# Mutating a minibinder against a DUF86 domain-containing protein

The binder covered a mostly helical surface of a DUF86 domain-containing protein from Microbacteriaceae. Leucines and alanines formed a nonpolar patch there, bordered by charged side chains. The binder, 83 residues long, lay against it with two helices and the loop between them.

Target sequence: MISSPDRAERWLADLDAALTASAELVSRGREAFDGDPALPLAFEALANRVGDLSKRLVAYDGQRFHEVEFSLAAKNRDFVVHHYDRLDRETLWQTVTRSFPLLHSLVQRHRVAP

Starting binder sequence: DDDDDDDDDDERLRRILRQILHQRTDRLQEIQEYKRELRNRRGDSALARALFEILSEFEQSIRERMREILRELDEVEERLRRQ

Backbone model:
């Protein structure tokens, strides 16, 4: 029997990569964020990807991925899409500096103990 | 309860979907402008390349979402036409 790759493992790897990229951009500091308009846009892009992947994980196996951080990331993406205003810069900065590290720790734990 | 609310709901939904399409079109134009600037940027080219790739994926995600919205808009307009 040839086993198929677990789709959850692929989505967790993609989510880890997106959160790692966010952390690297965050490490450039608030001053870089304020001075380079491409950075807020890139963070918005990463938040969209993080939310989409989190939504897929919860839909795939909600009991396994029951932590509220997954659902909150998915809801933040849906709110941005439906509200259709740009996230203000301060809300975006708080998301990537406070919420994303919490989610990142969960993702890493799920990858070690599937 | 008012049966006429269904027509008002569909007209409101049509306006919202059109507004989202306009805002997403503007977002795509902005992304394309920043991608051109990143391609021409001197200095930290590793950062510029990473940002370019992130924005390229965002562009693809927005286009996919706009296709979904266009399908939903077609359905709403068909419902309005049947009245």

At the start, binder I31, Y34 and L38 in the first helix and L51, I54, L55 and F58 in the second covered the patch around target A38, L41, A42 and A45. In the loop, binder R41 and D44 formed salt bridges with target D36 and R28.

Every structure here was computed, and every binding outcome was inferred from those structures without measurement. Each design was made from the baseline, the best design up to that point, and compared with it.

## R to T at position 27, Y to F at position 34

This form of the binder was predicted to grip the target less tightly. Binder R27 had paired with target E44 and rested against R86, whereas T27 held no lasting contact. F34 kept target L41 and traded P37 for A38 and A42. The pose shifted and both loop salt bridges broke. Neither mutation could be blamed alone, and neither was kept.

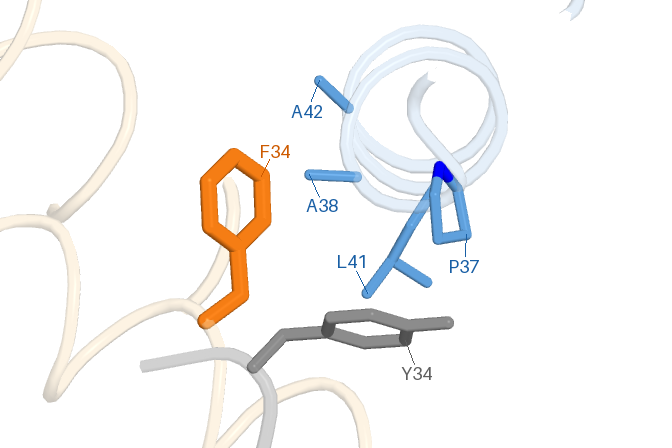
Y to F at position 34 near target P37, A38, L41 and A42, with the old side chain gray, the new one orange and target residues blue. These views use one predicted model apiece and draw its polar contacts as dashes; the text counts only contacts that most of the models share.

## L to Y at position 55

Predicted affinity fell sharply with Y at position 55. Binder L55, in the second helix, had packed against target L41, and the mutant could not be placed reliably. A bulky ring with a polar hydroxyl probably fitted poorly over this nonpolar spot. L55 stayed.

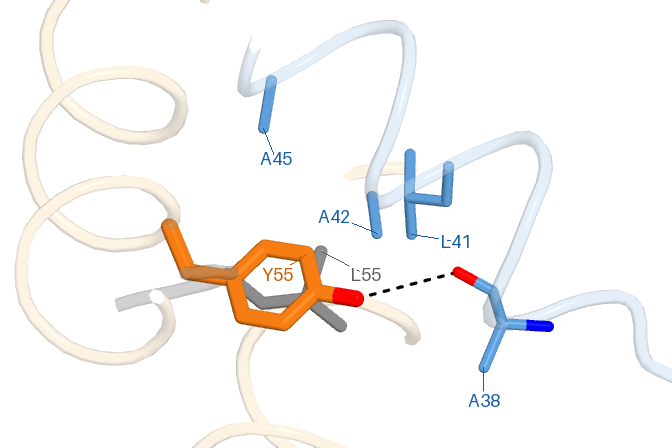
L to Y at position 55, with target A38, L41, A42 and A45.

## R to M at position 24, F to L at position 58

Relative to the baseline, this pair probably bound far worse, and its modelled placement was uncertain. Binder R24 had only grazed target V81, while F58 had lain across E44, A45 and N48. Losing that broad ring was a plausible cause, though it was not tested alone. Both mutations were dropped.

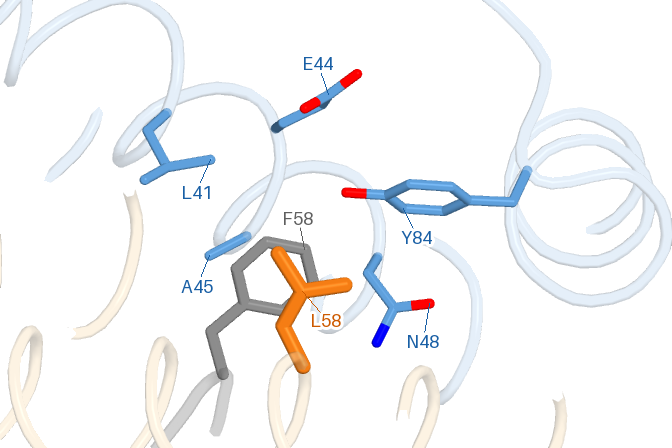
F to L at position 58, with target L41, E44, A45, N48 and Y84.

## I to V at position 20

For V at position 20, predicted binding moved in neither direction. This first-helix position had no persistent target contact with either side chain, so removing a carbon apparently cost little. The baseline kept I20.

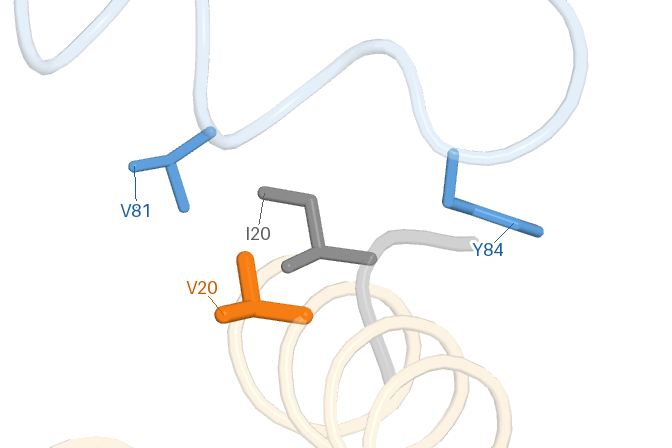
I to V at position 20, with target V81 and Y84.

## Q to Y at position 23, R to D at 24, I to F at 31, L to F at 51

Together these mutations strongly disfavored predicted binding, leaving no dependable pose. Binder Q23 and R24 had merely brushed the target, but I31 had packed on target L41, and L51 on L25 and L39. Rings at those two positions may have crowded the interface. The set was discarded.

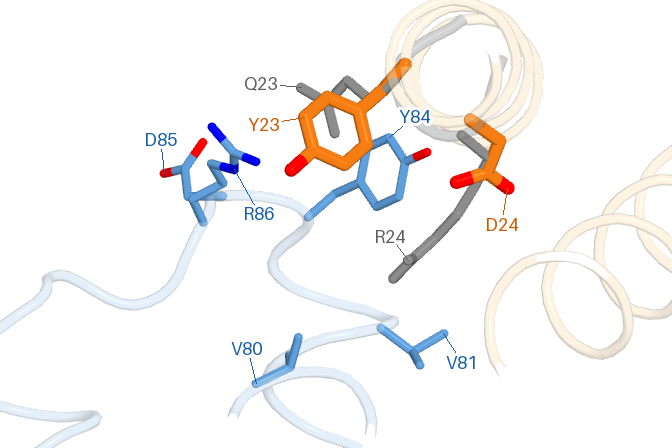
Q to Y at position 23 and R to D at 24, laid onto the earlier pose, with target V80, V81, Y84, D85 and R86.

## R to Y at position 41

Y at position 41 was evaluated and badly hurt predicted binding. Binder R41 had reached from the loop to target D36, a charge pairing that neutral tyrosine could not reproduce. No trustworthy pose emerged, and R41 remained.

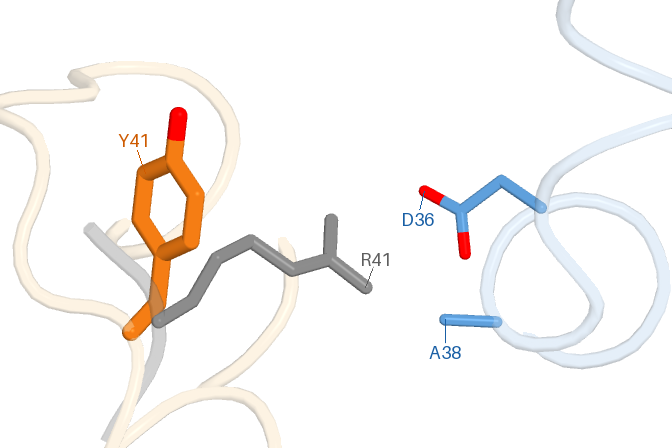
R to Y at position 41, laid onto the earlier pose, with target D36 and A38.

## R to F at position 24

The F24 form was expected to grip the target about as tightly as the baseline. The ring packed against target V81, which binder R24 had scarcely reached. This extra contact at the rim brought no evident benefit and was not carried forward.

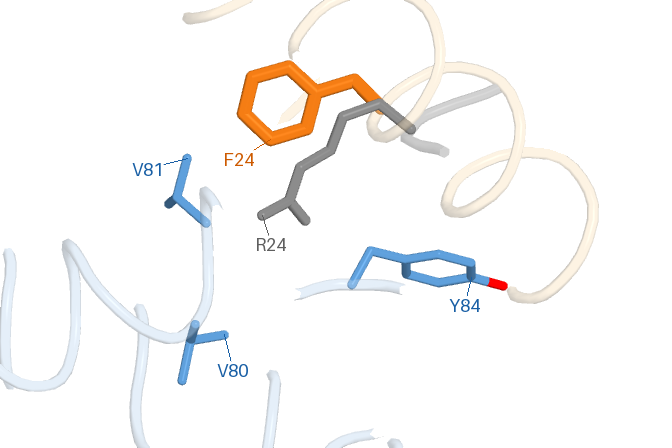
R to F at position 24, with target V80, V81 and Y84.

## Q to D at position 23, Y to R at 34, E to Q at 57, F to E at 58

Computed affinity dropped steeply after these mutations, with no convincing pose. Charges replaced binder Y34, which had covered target P37 and L41, and F58, which had packed beside the acidic target E44. Binder Q57 also lacked the charge that E57 had paired with target R49. Any of these could have contributed, and the baseline stood.

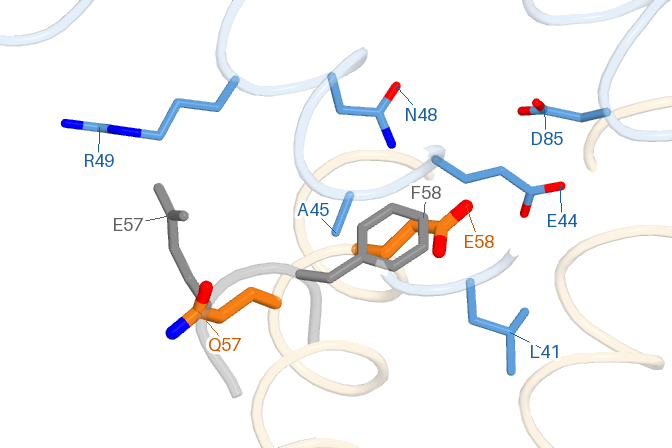
F to E at position 58 and E to Q at 57, with target L41, E44, A45, N48, R49 and D85.

## Q to L at position 23, R to H at 24, L to H at 38, R to K at 41

This design probably bound much worse than the baseline, and its position on the target was unresolved. Besides the two changes at the rim, polar histidine replaced binder L38 against target A38, and lysine replaced the arginine paired with target D36. The effects could not be separated, and none of the mutations was retained.

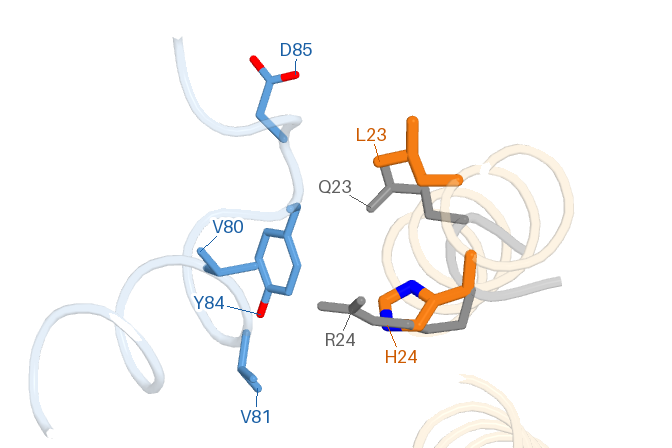
Q to L at position 23 and R to H at 24, with target V80, V81, Y84 and D85.

## Q to L at position 23, Y to H at 34, D to T at 44, L to A at 51

Predicted binding went steeply downward for this set, which gave no reliable pose. Binder T44 lacked the charge that had engaged target R28, A51 offered much less surface to target L25 and L39, and H34 changed the ring over target P37 and L41. The losses may have added up. The baseline was unchanged.

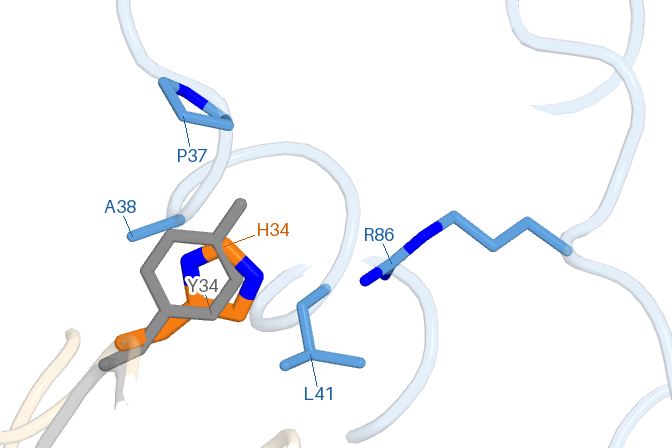
Y to H at position 34, with target P37, A38, L41 and R86.

## I to F at position 31, L to W at position 47

These mutations were predicted to disfavor binding heavily, and the complex could not be modelled with confidence. Binder I31 had met target L41, and L47 had met target R28. Both replacements added bulk, and F31 had appeared in an earlier poor design, but neither was isolated. Both were set aside.

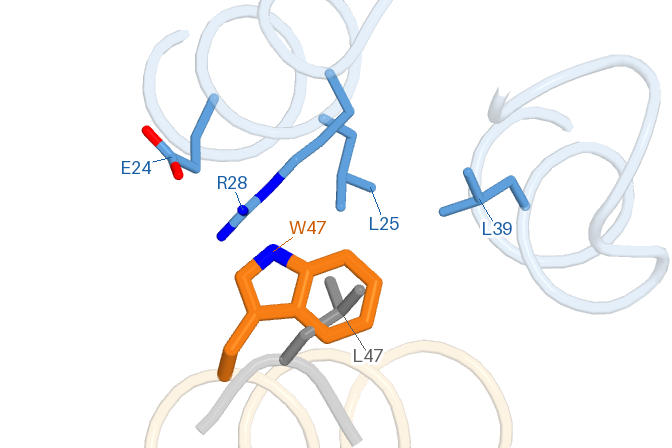
L to W at position 47, with target E24, L25, R28 and L39.

## Y to I at position 34, L to H at position 51

On evaluation, this pair greatly hurt predicted binding and left the pose in doubt. Binder I34 removed the ring from target P37 and L41, while H51 put a polar group where leucine had met target L25 and L39. Burying histidine there may have been costly. Neither mutation was kept.

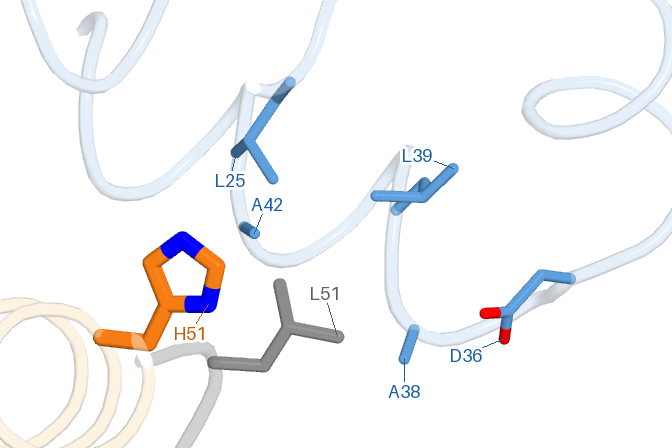
L to H at position 51, with target L25, D36, A38, L39 and A42.

## R to L at position 27

The L27 form was predicted to grip the target more tightly. Leucine gave up the salt bridge to target E44 but still packed against target R86, without arginine's like charge. The earlier T27 had also removed that charge but lost the packing, so a longer nonpolar side chain seemed to suit this spot.

The pose shifted, bringing binder L47 onto target A21 and E24 and binder I54 onto target A45. Both loop salt bridges were lost, as was the contact of binder Y34 with target P37. This design became the baseline.

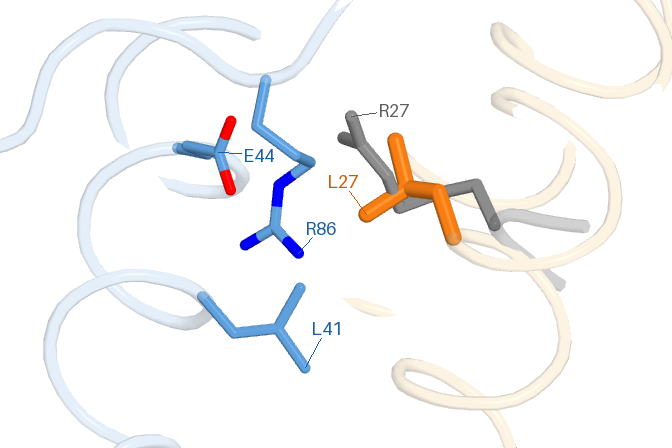
R to L at position 27, with target L41, E44 and R86.

## I to K at position 16, L to Y at position 47

Predicted affinity increased with this pair. Binder Y47 left target A21 and E24, packed on L25 and R28, and hydrogen-bonded to D36. Tyrosine offered both a flat face and a polar tip, apparently suiting this mixed surface. Position 16 had no stable contact before or after, making Y47 the likelier contributor, though this was not isolated.

The pose moved again, restoring the salt bridge from binder R41 to target D36, while binder L27 left target R86. Both mutations joined the baseline.

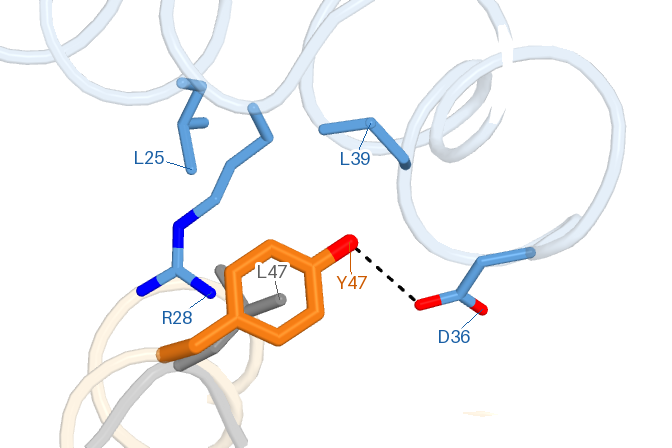
L to Y at position 47, with the old binder laid onto the new pose, and target L25, R28, D36 and L39.

## R to K at position 41

Against the baseline, the K41 design probably bound far worse. Lysine kept the positive charge but not the salt bridge to target D36. Binder D44, L38 and L51 also lost contact with target R28, A38 and L39, respectively, although binder R65 gained target V81. Since tyrosine had also fared poorly here, arginine's reach and forked head seemed to matter beyond charge alone. R41 stayed.

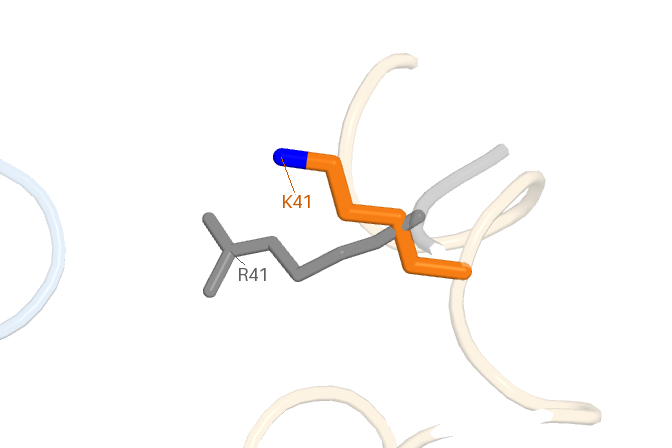
R to K at position 41, with the old binder laid onto the new pose and no target residue near enough to draw.

## R to E at position 41, D to N at 44, L to F at 55, E to Y at 57

The predicted direction for this set was sharply downward, with no credible pose. Binder E41 put a negative charge where arginine had met target D36, and N44 removed the charge facing target R28. F55 added a ring over target L41 and A42, while the replaced E57 had only skimmed target R49. The single mutations at 41 and 55 made those positions likely suspects. The set was dropped.

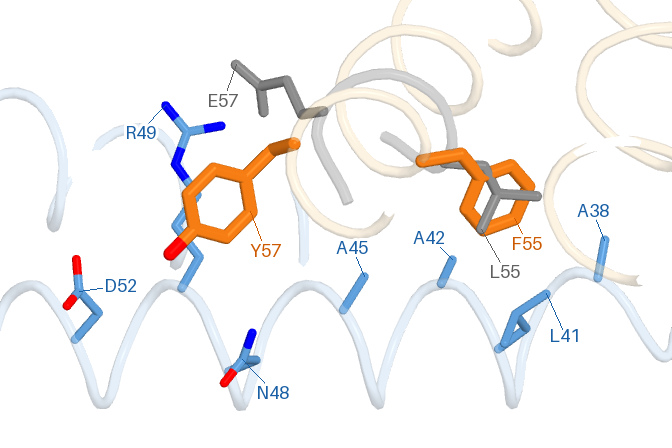
L to F at position 55 and E to Y at 57, with target A38, L41, A42, A45, N48, R49 and D52.

## Y to L at position 34

L at position 34 disfavored predicted binding. Binder Y34 had packed on target P37 and L41, whereas leucine touched P37 and A38. Losing L41 may have caused the decline, and the baseline kept Y34.

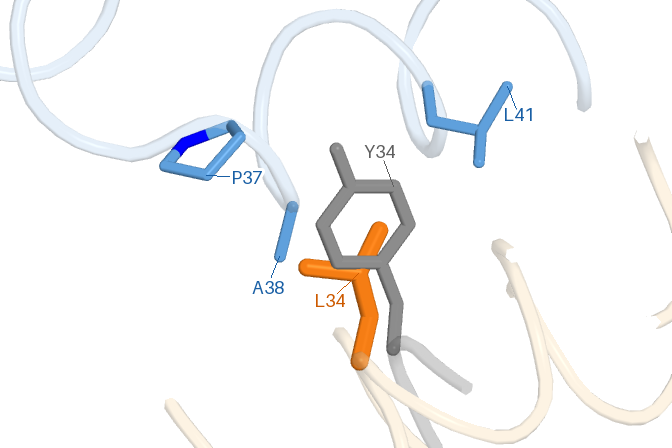
Y to L at position 34, with target P37, A38 and L41.

## I to V at position 54

V at position 54 was evaluated and hurt predicted binding severely. Binder V54 touched target A42 and L46 just as I54 had, so the contacts did not explain the drop. The smaller side chain may have filled the space less well. I54 was retained.

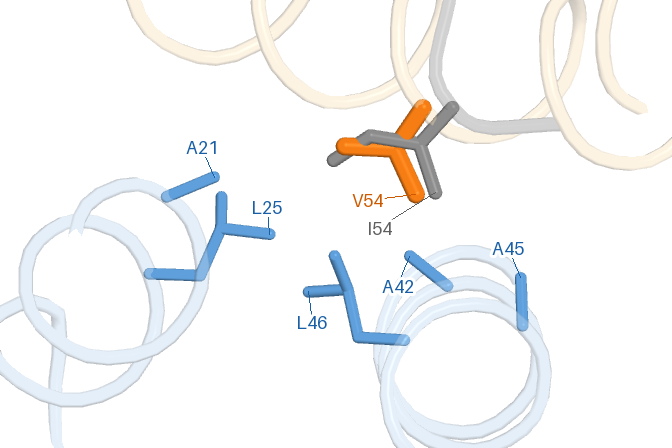
I to V at position 54, with target A21, L25, A42, A45 and L46.

## L to W at position 13, R to L at 24, Y to T at 34, R to D at 65

This form was predicted to grip the target more tightly. Binder R65 had sat near the like-charged target R77, whereas D65 formed a salt bridge with it and packed on V81. Binder L24 settled against target Y84. Binder T34 touched target A38 and, unlike L34, kept L41. Position 13 remained without a lasting contact.

Binder E30 gained target L41, while binder L51 lost target L39 and binder L55 lost target A42. The charge reversal was an attractive explanation, but no mutation could be credited alone. All four were kept.

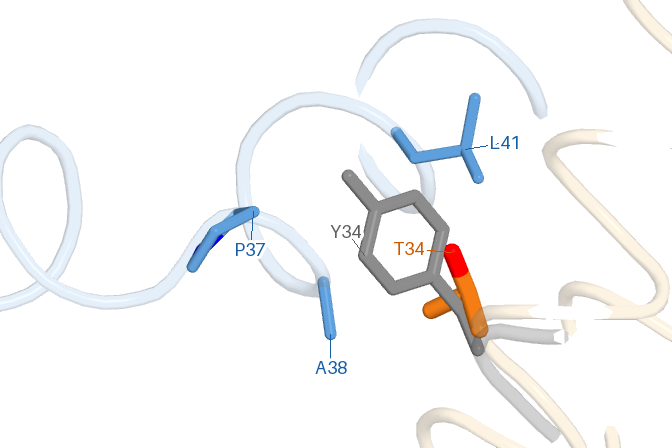
Y to T at position 34, with target P37, A38 and L41.

## The resulting binder

That last design was the best overall, with a confidently modelled interface and far better predicted binding than the start. It carried W13, K16, L24, L27, T34, Y47 and D65.

Final binder sequence: DDDDDDDDDDERWRRKLRQILHQLTDLLQEIQETKRELRNRRGDSAYARALFEILSEFEQSIREDMREILRELDEVEERLRRQ

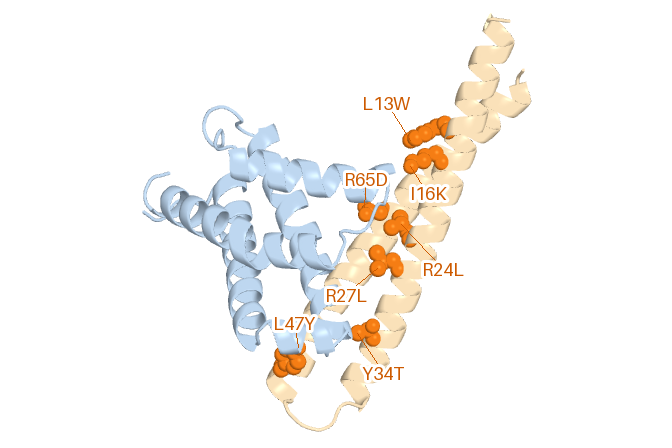
The whole final complex, with the target pale blue, the binder pale orange and side chains that differ from the start as orange spheres.

## What the target wants from a binder

The predictions favored a closely fitted nonpolar center: binder I31 and L55 on target L41, L38 on target A38, L51 on target L25 and A38, I54 on target A42 and L46, and F58 across target E44, A45 and N48. Enlarging 55 or shortening 54 was costly alone, while the evidence for 31, 38, 51 and 58 came from combined mutations. Position 34 did not require a ring, and the favored designs kept it touching target L41.

Around that center, the predictions favored arginine at binder 41 facing target D36, and leucine over arginine at 27, where it ended against target Y84 alongside binder L24. The best design also paired binder D44, E30 and D65 with target R28, R86 and R77, and used binder Y47 to pack on target L25 and R28 while hydrogen-bonding to D36.

The predictions argued against extra bulk or polar groups in the center, positive charge beside the target's arginines, and seemingly mild swaps such as R to K at position 41 and I to V at position 54.